# Mutating a nanobody against an FMN reductase-like protein

The target was an NADPH-dependent FMN reductase-like domain-containing protein from Alteromonadaceae. Its binding site comprised a helix near the N-terminus, a helix near the C-terminus, and the loop leading into the latter.

Target sequence: MKVAVICGSQRKSSQTAKVGQYAVNHLTDLGHDTYFLDLAVHPLTNFDDSFWSEPSGTLQTQWQPISDELKSADALIVITPDWHGMVPSCLKNFFLYCGVKETANKPGLIIALSASTGGYLPVAELRISSSKNNRICWIPDHLIIRNVKACFNTPCPSEDKDDTYIQARFSHSLGLLLQYAVGLSGVRESAVADYKTYPFGM

Starting binder, a nanobody of 118 residues: QVQLQESGGGLVQAGGSLRLSCTTSGFDISKHFLSWFRQAPGEEREFVGRIENIGELTRYADSVKGRFTISRDNAKNTFYLQMNSLKTEDTAVYYCAAFSSRDRGLYWGQGTQVTVSS

Predicted starting complex, target first:
């Protein structure tokens, strides 16, 4: 399969990118293809209505290579820090670009990161806002990695039971994501997924 | 009652091979992360390798990559560490462990001595 790994931090050398690289390495070791997008390294112009009104404009031209990678992905992993209880603006901006071609009826795994005790509010934000025109199928599992500075720091597990636990939870949730990717390919190929007739969600 | 017991340790010459076994009871090894650790005298216990329950993915410490291989036999409730091209610095007590997500902890074997002579 191909899995897109989206790092939703605006900070270079972020904990989000560390976890994203762990995910890419894990998927590669399982024999899957990946697309790794770090929004701190490849920032997107702030979305505006010229995306729709100028089909050959700057926003569409910037988006097209990312869109091509997402179209061919079977699943998404979206990794977000908790900034002020929110996803960062770069990640919200990314989802404004996403439409049916990129994300519809694809499973998504949310991984939220916190330096300490937060992380739940970004999960809730993504689950309530990503369905209308993105049509992402967030799977019924997610990760909240608290104290992320202490986790995923080596390819080798430590005796640290909390780091070992969250690594085991990652493997479980990834396995679930990949099973949803198998199941949802049939939805995407079905005649009922008719977005010419029903182009807009509610 | 979860139990793990290592066997197969001993004395081996540098460049030789040795296979350790970890016989388990009280849990389903196909559902757990299964690991090997080692501890040399006066040093902290260090990670050697792990086999994951999903996809049977293996991971190794850099010091043993390409020389050591973890495998398991679910029917025998046993997992293994195949050690090839052994070096004197591989001398340690080797421990097997299983991670329980339910108890959020590692269950440990008692250890087996591996001694690599020059």
């Amino acid at each position: 399969m191909k899995v897109a790994v989206i790092c939703g931090s605006q900070r270079k050398s972020s904990q989000t990118a560390k976890v994203g690289q762990y995910a890419v390495n894990h998927l590669t070791d399982l024999g899957h293809d990946t697309y790794f997008l770090d929004l701190a390294v490849h920032p997107l112009t702030n979305f505006d209505d010229s995306f729709w009104s100028e089909p050959s404009g700057t926003l569409q031209t910037q988006w097209q290579p990312i869109s091509d990678e997402l179209k061919s992905a079977d699943a998404l992993i979206v990794i977000t820090p908790d900034w002020h209880g929110m996803v960062p603006s770069c990640l919200k901006n990314f989802f404004l670009y996403c439409g049916v071609k990129e994300t519809a009826n694809k499973p998504g795994l949310i991984i939220a990161l916190s330096a300490s005790t937060g992380g739940y509010l970004p999960v809730a934000e993504l689950r309530i806002s990503s369905s209308k025109n993105n049509r992402i199928c967030w799977i019924p599992d997610h990760l909240i990695i608290r104290n992320v500075k202490a986790c995923f720091n080596t390819p080798c597990p430590s005796e640290d039971k909390d780091d070992t636990y969250i690594q085991a939870r990652f493997s479980h949730s990834l396995g679930l994501l990949l099973q949803y990717a198998v199941g949802l390919s049939g939805v995407r190929e079905s005649a009922v997924a008719d977005y010419k007739t029903y182009p807009f969600g509610m | 009652q979860v139990q793990l017991q290592e066997s197969g340790g001993g004395l081996v010459q540098a460049g030789g091979s040795l296979r350790l076994s970890c016989t388990t009871s009280g849990f389903d090894i196909s559902k757990h992360f299964l690991s090997w650790f080692r501890q040399a005298p006066g040093e902290e216990r260090e990670f050697v390798g792990r086999i994951e329950n999903i996809g049977e993915l293996t991971r190794y410490a850099d010091s043993v990559k390409g020389r050591f291989t973890i495998s398991r036999d679910n029917a025998k409730n046993t997992f293994y560490l195949q050690m090839n091209s052994l070096k004197t610095e591989d001398t340690a007590v080797y421990y097997c462990a299983a991670f329980s997500s339910r108890d959020r902890g590692l269950y440990w074997g008692q250890g087996t001595q591996v001694t690599v002579s020059s």

Residues are numbered sequentially along each chain, not by an antibody scheme. The binder met the target through its framework and its three variable loops, CDR1 to CDR3. Each trial mutated the running best, initially the starting design, and was compared with it. All structures and changes in binding described here were computed, not measured.

## Trial 1: R59->N

The change was R59->N, and the binder's predicted hold on the target became looser. In CDR2, R59 had formed a hydrogen bond with target H26. Asparagine can also form hydrogen bonds, but it is much shorter and probably could not reach as far across the interface. R59 was retained.

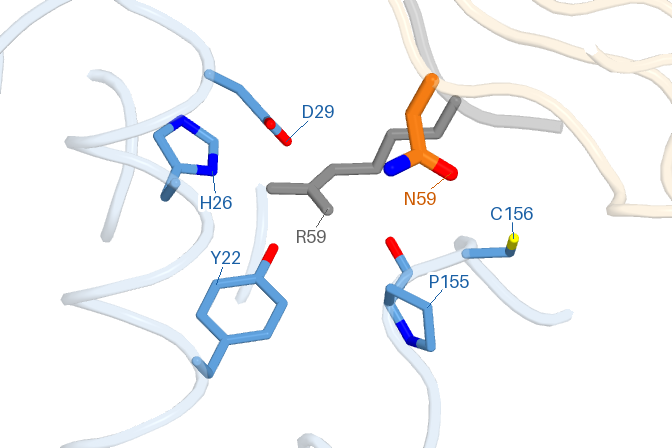
R59->N near target H26, D29 and P155, with the old side chain in gray, the new one in orange and target residues in blue. In every panel, a dashed line is a polar contact in that particular model; the text follows the consensus of the predictions, so the two can differ.

## Trial 2: L106->K

The complex bearing L106->K was predicted to be far looser than that of the running best. L106, in CDR3, had rested against target E159. Although lysine might seem a natural partner for glutamate, the position apparently depended on nonpolar packing, perhaps against the glutamate's methylene groups. The mutation was discarded.

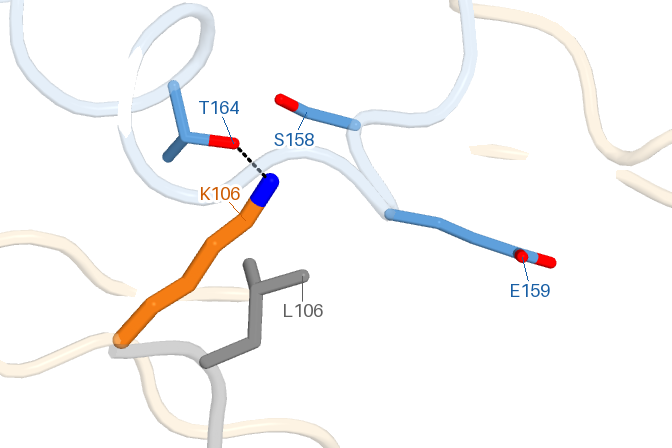
L106->K beside target S158, E159 and T164.

## Trial 3: E52->R

Modelling suggested that E52->R left affinity far lower than before. E52, in CDR2, had been hydrogen-bonded to target S171. Arginine reversed the charge and lengthened the side chain, so it may have crowded the helix or been repelled by the binder's own R50. The glutamate stayed.

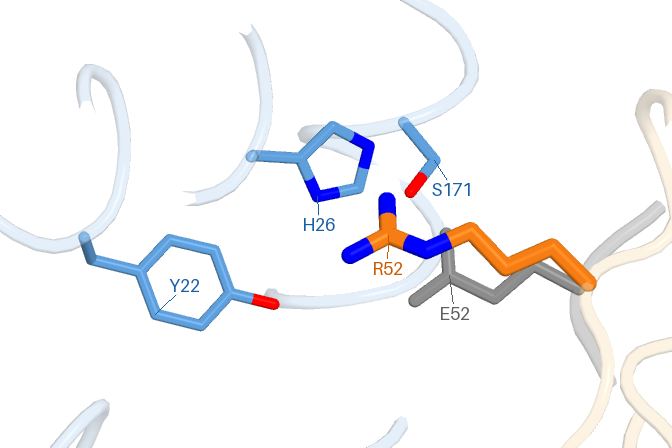
E52->R, superimposed on the running best's pose, with target Y22, H26 and S171.

## Trial 4: R104->S

In short, R104->S gave much worse predicted binding. R104, in CDR3, had lain against target Y165. The long chain and flat guanidinium group of arginine suit an aromatic ring, and serine was probably too small to cover the same surface. R104 was kept.

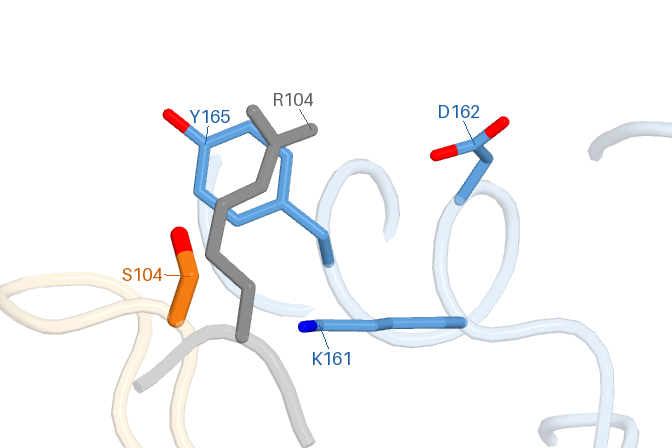
R104->S with target K161, D162 and Y165.

## Trial 5: L57->R and S101->L

The variant with L57->R and S101->L showed a large loss in predicted affinity. L57, in CDR2, had nestled against target H26, D29 and L30, whereas S101, in CDR3, had only grazed target Y165 and A168. Arginine may have disturbed the first patch, or leucine may have crowded the second. Their effects could not be separated, and both were dropped.

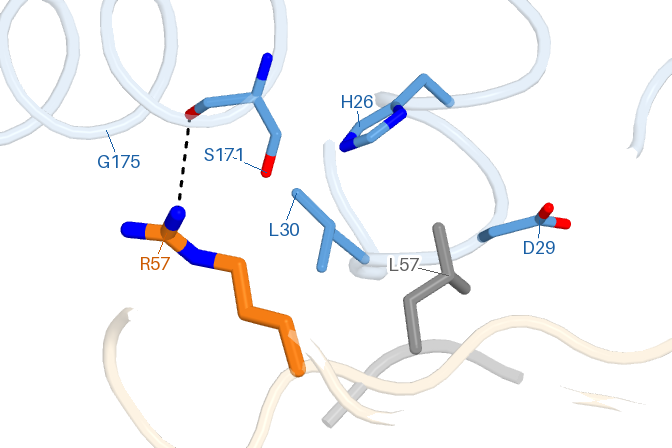
L57->R near target H26, D29 and L30.

## Trial 6: L57->Y

The mutation L57->Y loosened the binder's modelled hold on the target. Leucine had offered a compact, branched surface to target H26, D29 and L30. The longer, flatter tyrosine, with its polar tip, presumably matched this part of the helix less well. Leucine remained in place.

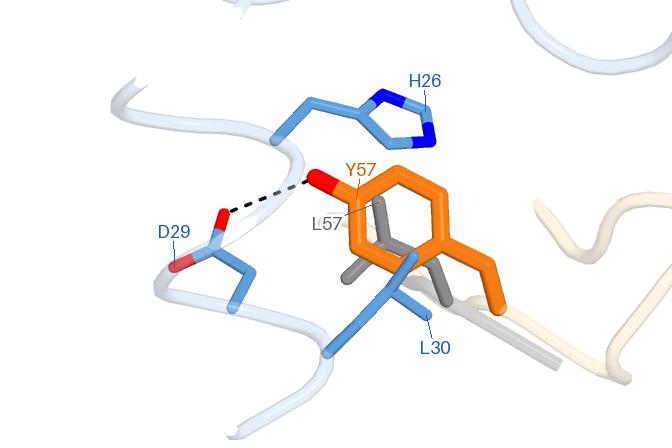
L57->Y beside target H26, D29 and L30.

## Trial 7: F99->D

With F99->D, the complex was expected to be far looser than with the running best. F99, in CDR3, had covered target T164, Y165 and A168 on the C-terminal helix. Aspartate removed the broad ring and probably put a charge where shedding water would be costly. It was not carried forward.

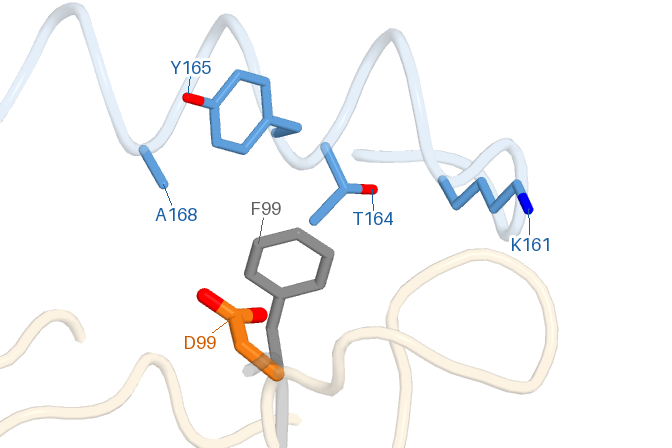
F99->D, overlaid on the running best's pose, with target K161, T164, Y165 and A168.

## Trial 8: F33->Y

The prediction for F33->Y put affinity far lower than before. F33, in CDR1, had sat against target Q167, A168 and S171. Tyrosine differs only by a hydroxyl group, which suggests that this group lacked either room or a hydrogen-bonding partner. The running best was unchanged.

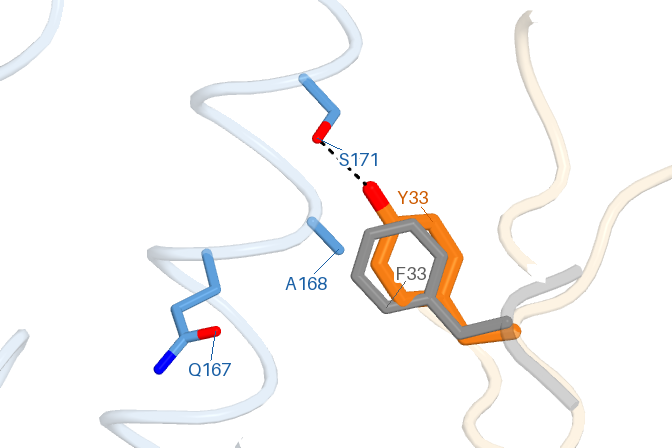
F33->Y with target Q167, A168 and S171.

## Trial 9: F33->W

For F33->W, the result was worse predicted binding. Tryptophan offered a larger ring system to target Q167, A168 and S171, and may have fitted less comfortably in this particular design. The setback was smaller than with tyrosine, so size alone seemed not to govern the position. The variant was set aside.

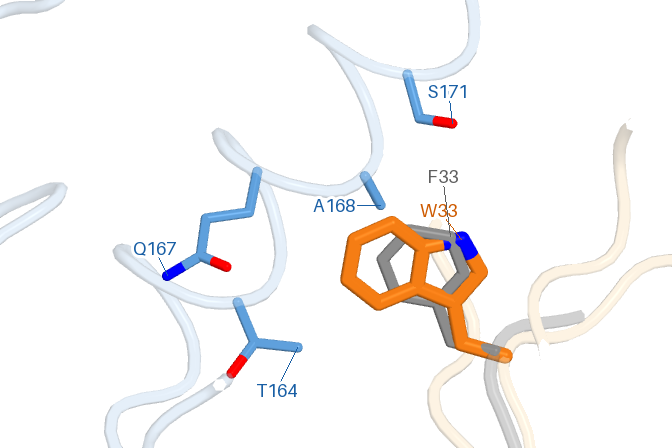
F33->W near target T164, Q167, A168 and S171.

## Trial 10: G105->D

The G105->D variant showed a gain in predicted affinity. G105, in CDR3, had made no consistent contact with the target, while the new aspartate lightly touched target K161. Binder F99 also gained contact with that lysine, although the hydrogen bond from binder E52 to target S171 was lost.

Attraction between opposite charges may have helped, as may a less flexible loop once glycine was replaced. The design with D105 became the running best.

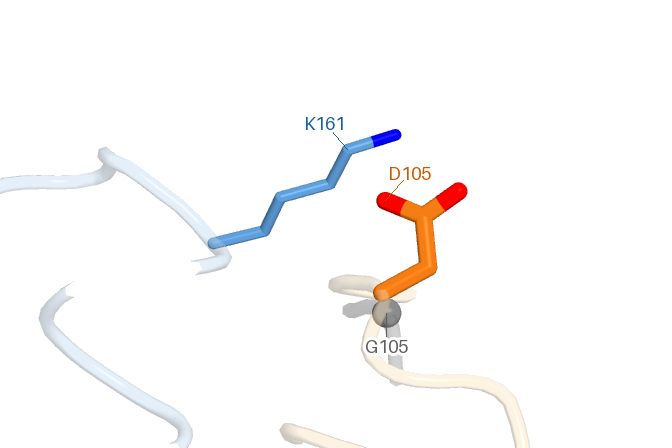
G105->D beside target K161.

## Trial 11: R50->N and I54->V

The changes were R50->N and I54->V, both in CDR2, and the predicted hold became far looser. R50 had leaned on target P157 and formed a hydrogen bond with target Q167, linking loop and helix. I54 had only brushed target S171 and H172 in the running best. Both replacements were shorter and may have left gaps, but neither was tested alone. The pair was discarded.

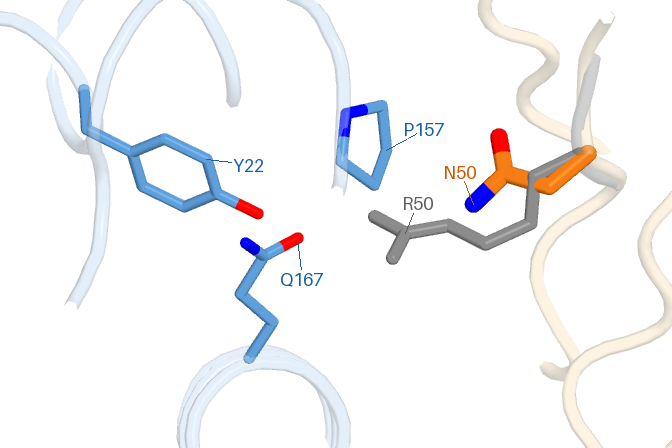
R50->N, superimposed on the running best's pose, with target Y22, P157 and Q167.

## Trial 12: R50->M

The complex bearing R50->M was computed to be far looser than that of the running best. Methionine has a long, flexible chain that might still meet target P157, but it cannot reproduce arginine's hydrogen bond to target Q167. The position probably needed both reach and a polar end group, and R50 was retained.

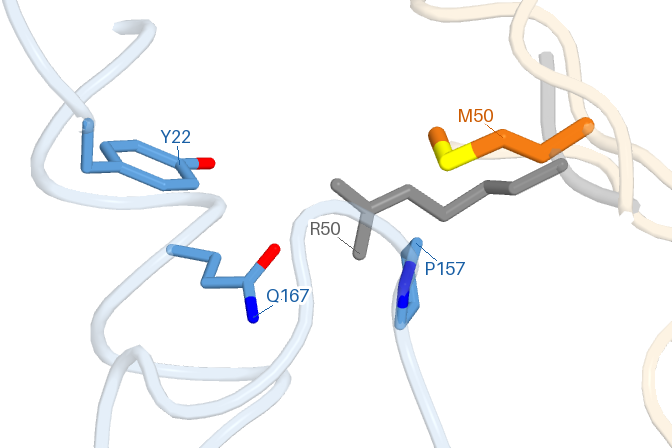
R50->M near target Y22, P157 and Q167.

## Trial 13: F33->W and L106->F

Modelling suggested that F33->W and L106->F together left affinity far higher than before. In CDR1, W33 kept contact with target Q167 and A168 but no longer packed against S171. In CDR3, F106 preserved leucine's contact with target E159 and extended to target K161 and T164, plausibly covering the nonpolar parts of those side chains.

F33->W alone had fared worse in trial 9, which makes it tempting to credit F106. That trial lacked D105, however, and tryptophan may have behaved differently in the new setting. The gain therefore belonged to the pair, and both joined D105 in the running best.

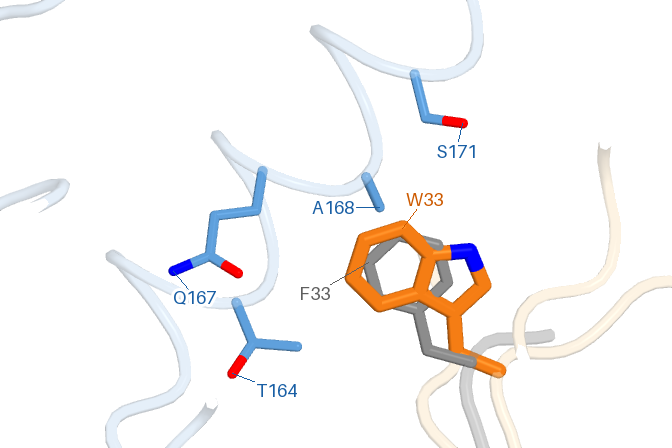
F33->W with target T164, Q167, A168 and S171.

## Trial 14: E56->G

In brief, E56->G left predicted binding about the same. Neither glutamate nor glycine at this CDR2 position made a lasting contact with the target, which probably explains why the side chain could be removed at little cost. With no advantage to the change, E56 was kept.

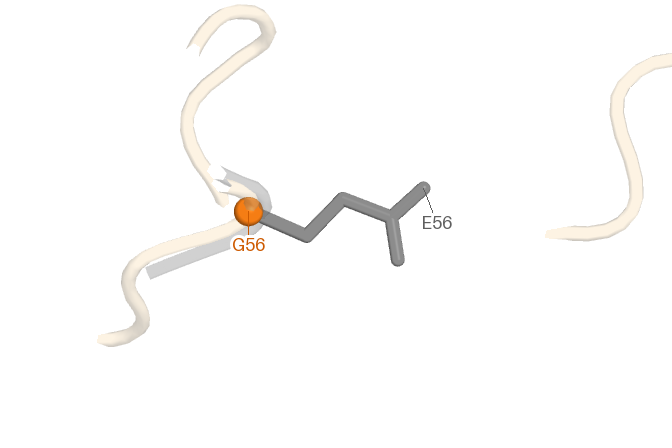
E56->G, with no target residue near enough to be shown.

## Trial 15: F99->S and S101->Y

The variant combining F99->S and S101->Y suffered a large loss in predicted affinity. In the running best, these CDR3 residues shared a patch, with F99 against target K161, T164 and Y165, and S101 also against Y165. Serine may have left a hollow at position 99, tyrosine may have been too bulky at 101, or both. Neither mutation was adopted.

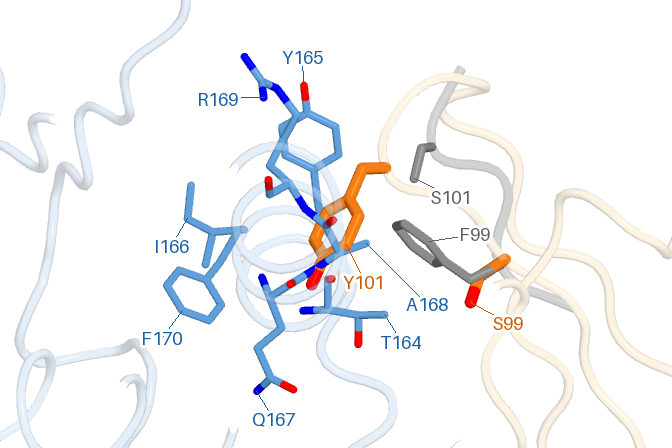
F99->S and S101->Y, overlaid on the running best's pose, with target residues T164 to F170.

## Trial 16: L57->N

The mutation L57->N made the binder's computed hold far looser. Asparagine is close to leucine in size, but its polar amide was probably a poor substitute against target H26, D29 and L30. Together with the tyrosine result, this suggested a need for a compact, nonpolar side chain here in CDR2. L57 stayed.

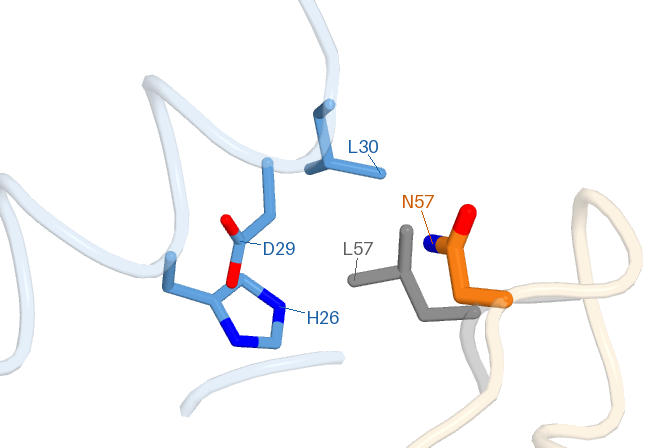
L57->N, placed on the running best's pose, with target H26, D29 and L30.

## Trial 17: F106->Y

With F106->Y, the complex was predicted to be far looser than with the running best. F106 had fitted against target E159, K161 and T164. The added hydroxyl may have clashed or been buried without a partner. As with lysine earlier, a polar group seemed unwelcome at this CDR3 position, and F106 was retained.

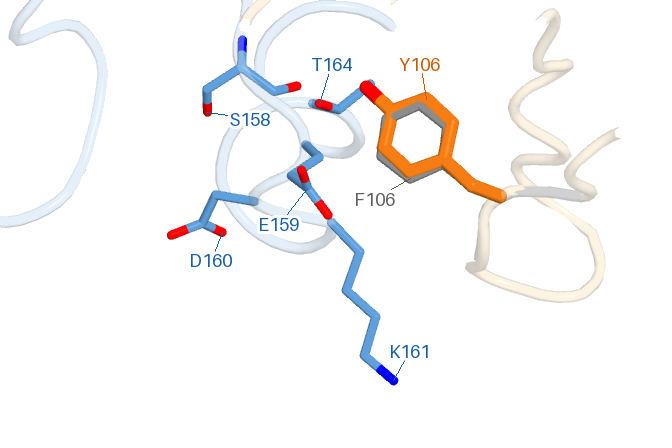
F106->Y, superimposed on the running best's pose, near target E159, K161 and T164.

## Trial 18: G55->F

The prediction for G55->F put affinity higher than before. G55, in CDR2, had scarcely reached target L30. Phenylalanine settled against target L30, S171, L174, G175 and L178, and the hydrogen bond from binder E52 to target S171 returned. The ring probably helped by covering a largely hydrophobic patch spanning both helices. F55 was carried forward.

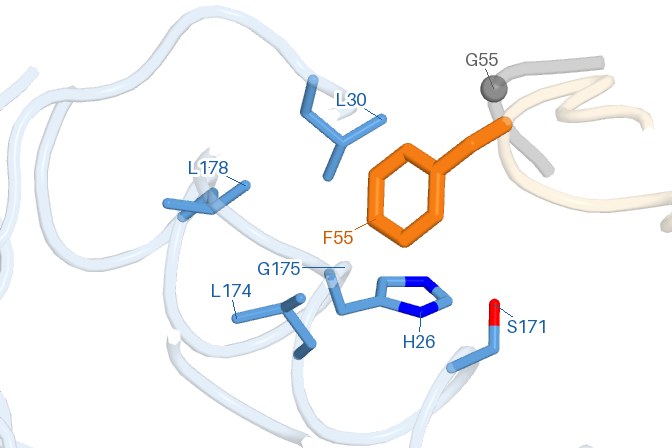
G55->F among target L30, S171, L174, G175 and L178.

## The design with F33->W, G55->F, G105->D and L106->F

The best design overall carried these four mutations. Its predicted binding was far better than that of the starting design, and its interface was modelled with confidence.

Final sequence: QVQLQESGGGLVQAGGSLRLSCTTSGFDISKHWLSWFRQAPGEEREFVGRIENIFELTRYADSVKGRFTISRDNAKNTFYLQMNSLKTEDTAVYYCAAFSSRDRDFYWGQGTQVTVSS

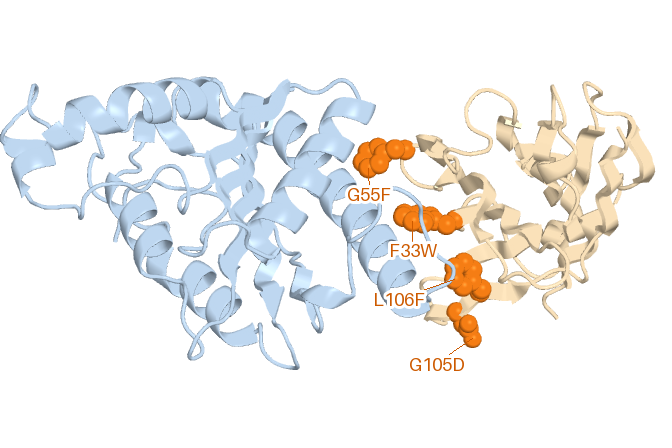
The whole final complex, with the target in pale blue, the binder in pale orange and the side chains that differ from the start as orange spheres.

## What the target wants from a binder

The predictions favored aromatic and nonpolar side chains along the helices. Binder F99 and F106 covered the region around target K161 and T164, while F55 lay on the leucine-rich patch between the helices. A compact leucine suited binder position 57. W33 met target Q167 and A168, but was favored only in a design that also held D105 and F106.

Around this packing, the predictions favored charged side chains at particular binder positions: R50 for target Q167, E52 for target S171, R104 for target Y165, and D105 near target K161. A long arginine was also preferred at position 59, which in the final model formed a hydrogen bond to the backbone of target P155. Binder framework residues F37, R45, F47 and W108 held the target's loop, with R45 forming a salt bridge to target E159, although none was varied.

The predictions argued against shortening the arginines at binder positions 50, 59 and 104, reversing the charge at 52, putting polar groups at 57, 99 or 106, and using tyrosine at 33. Even beside charged target residues, they often favored a well-fitted nonpolar side chain.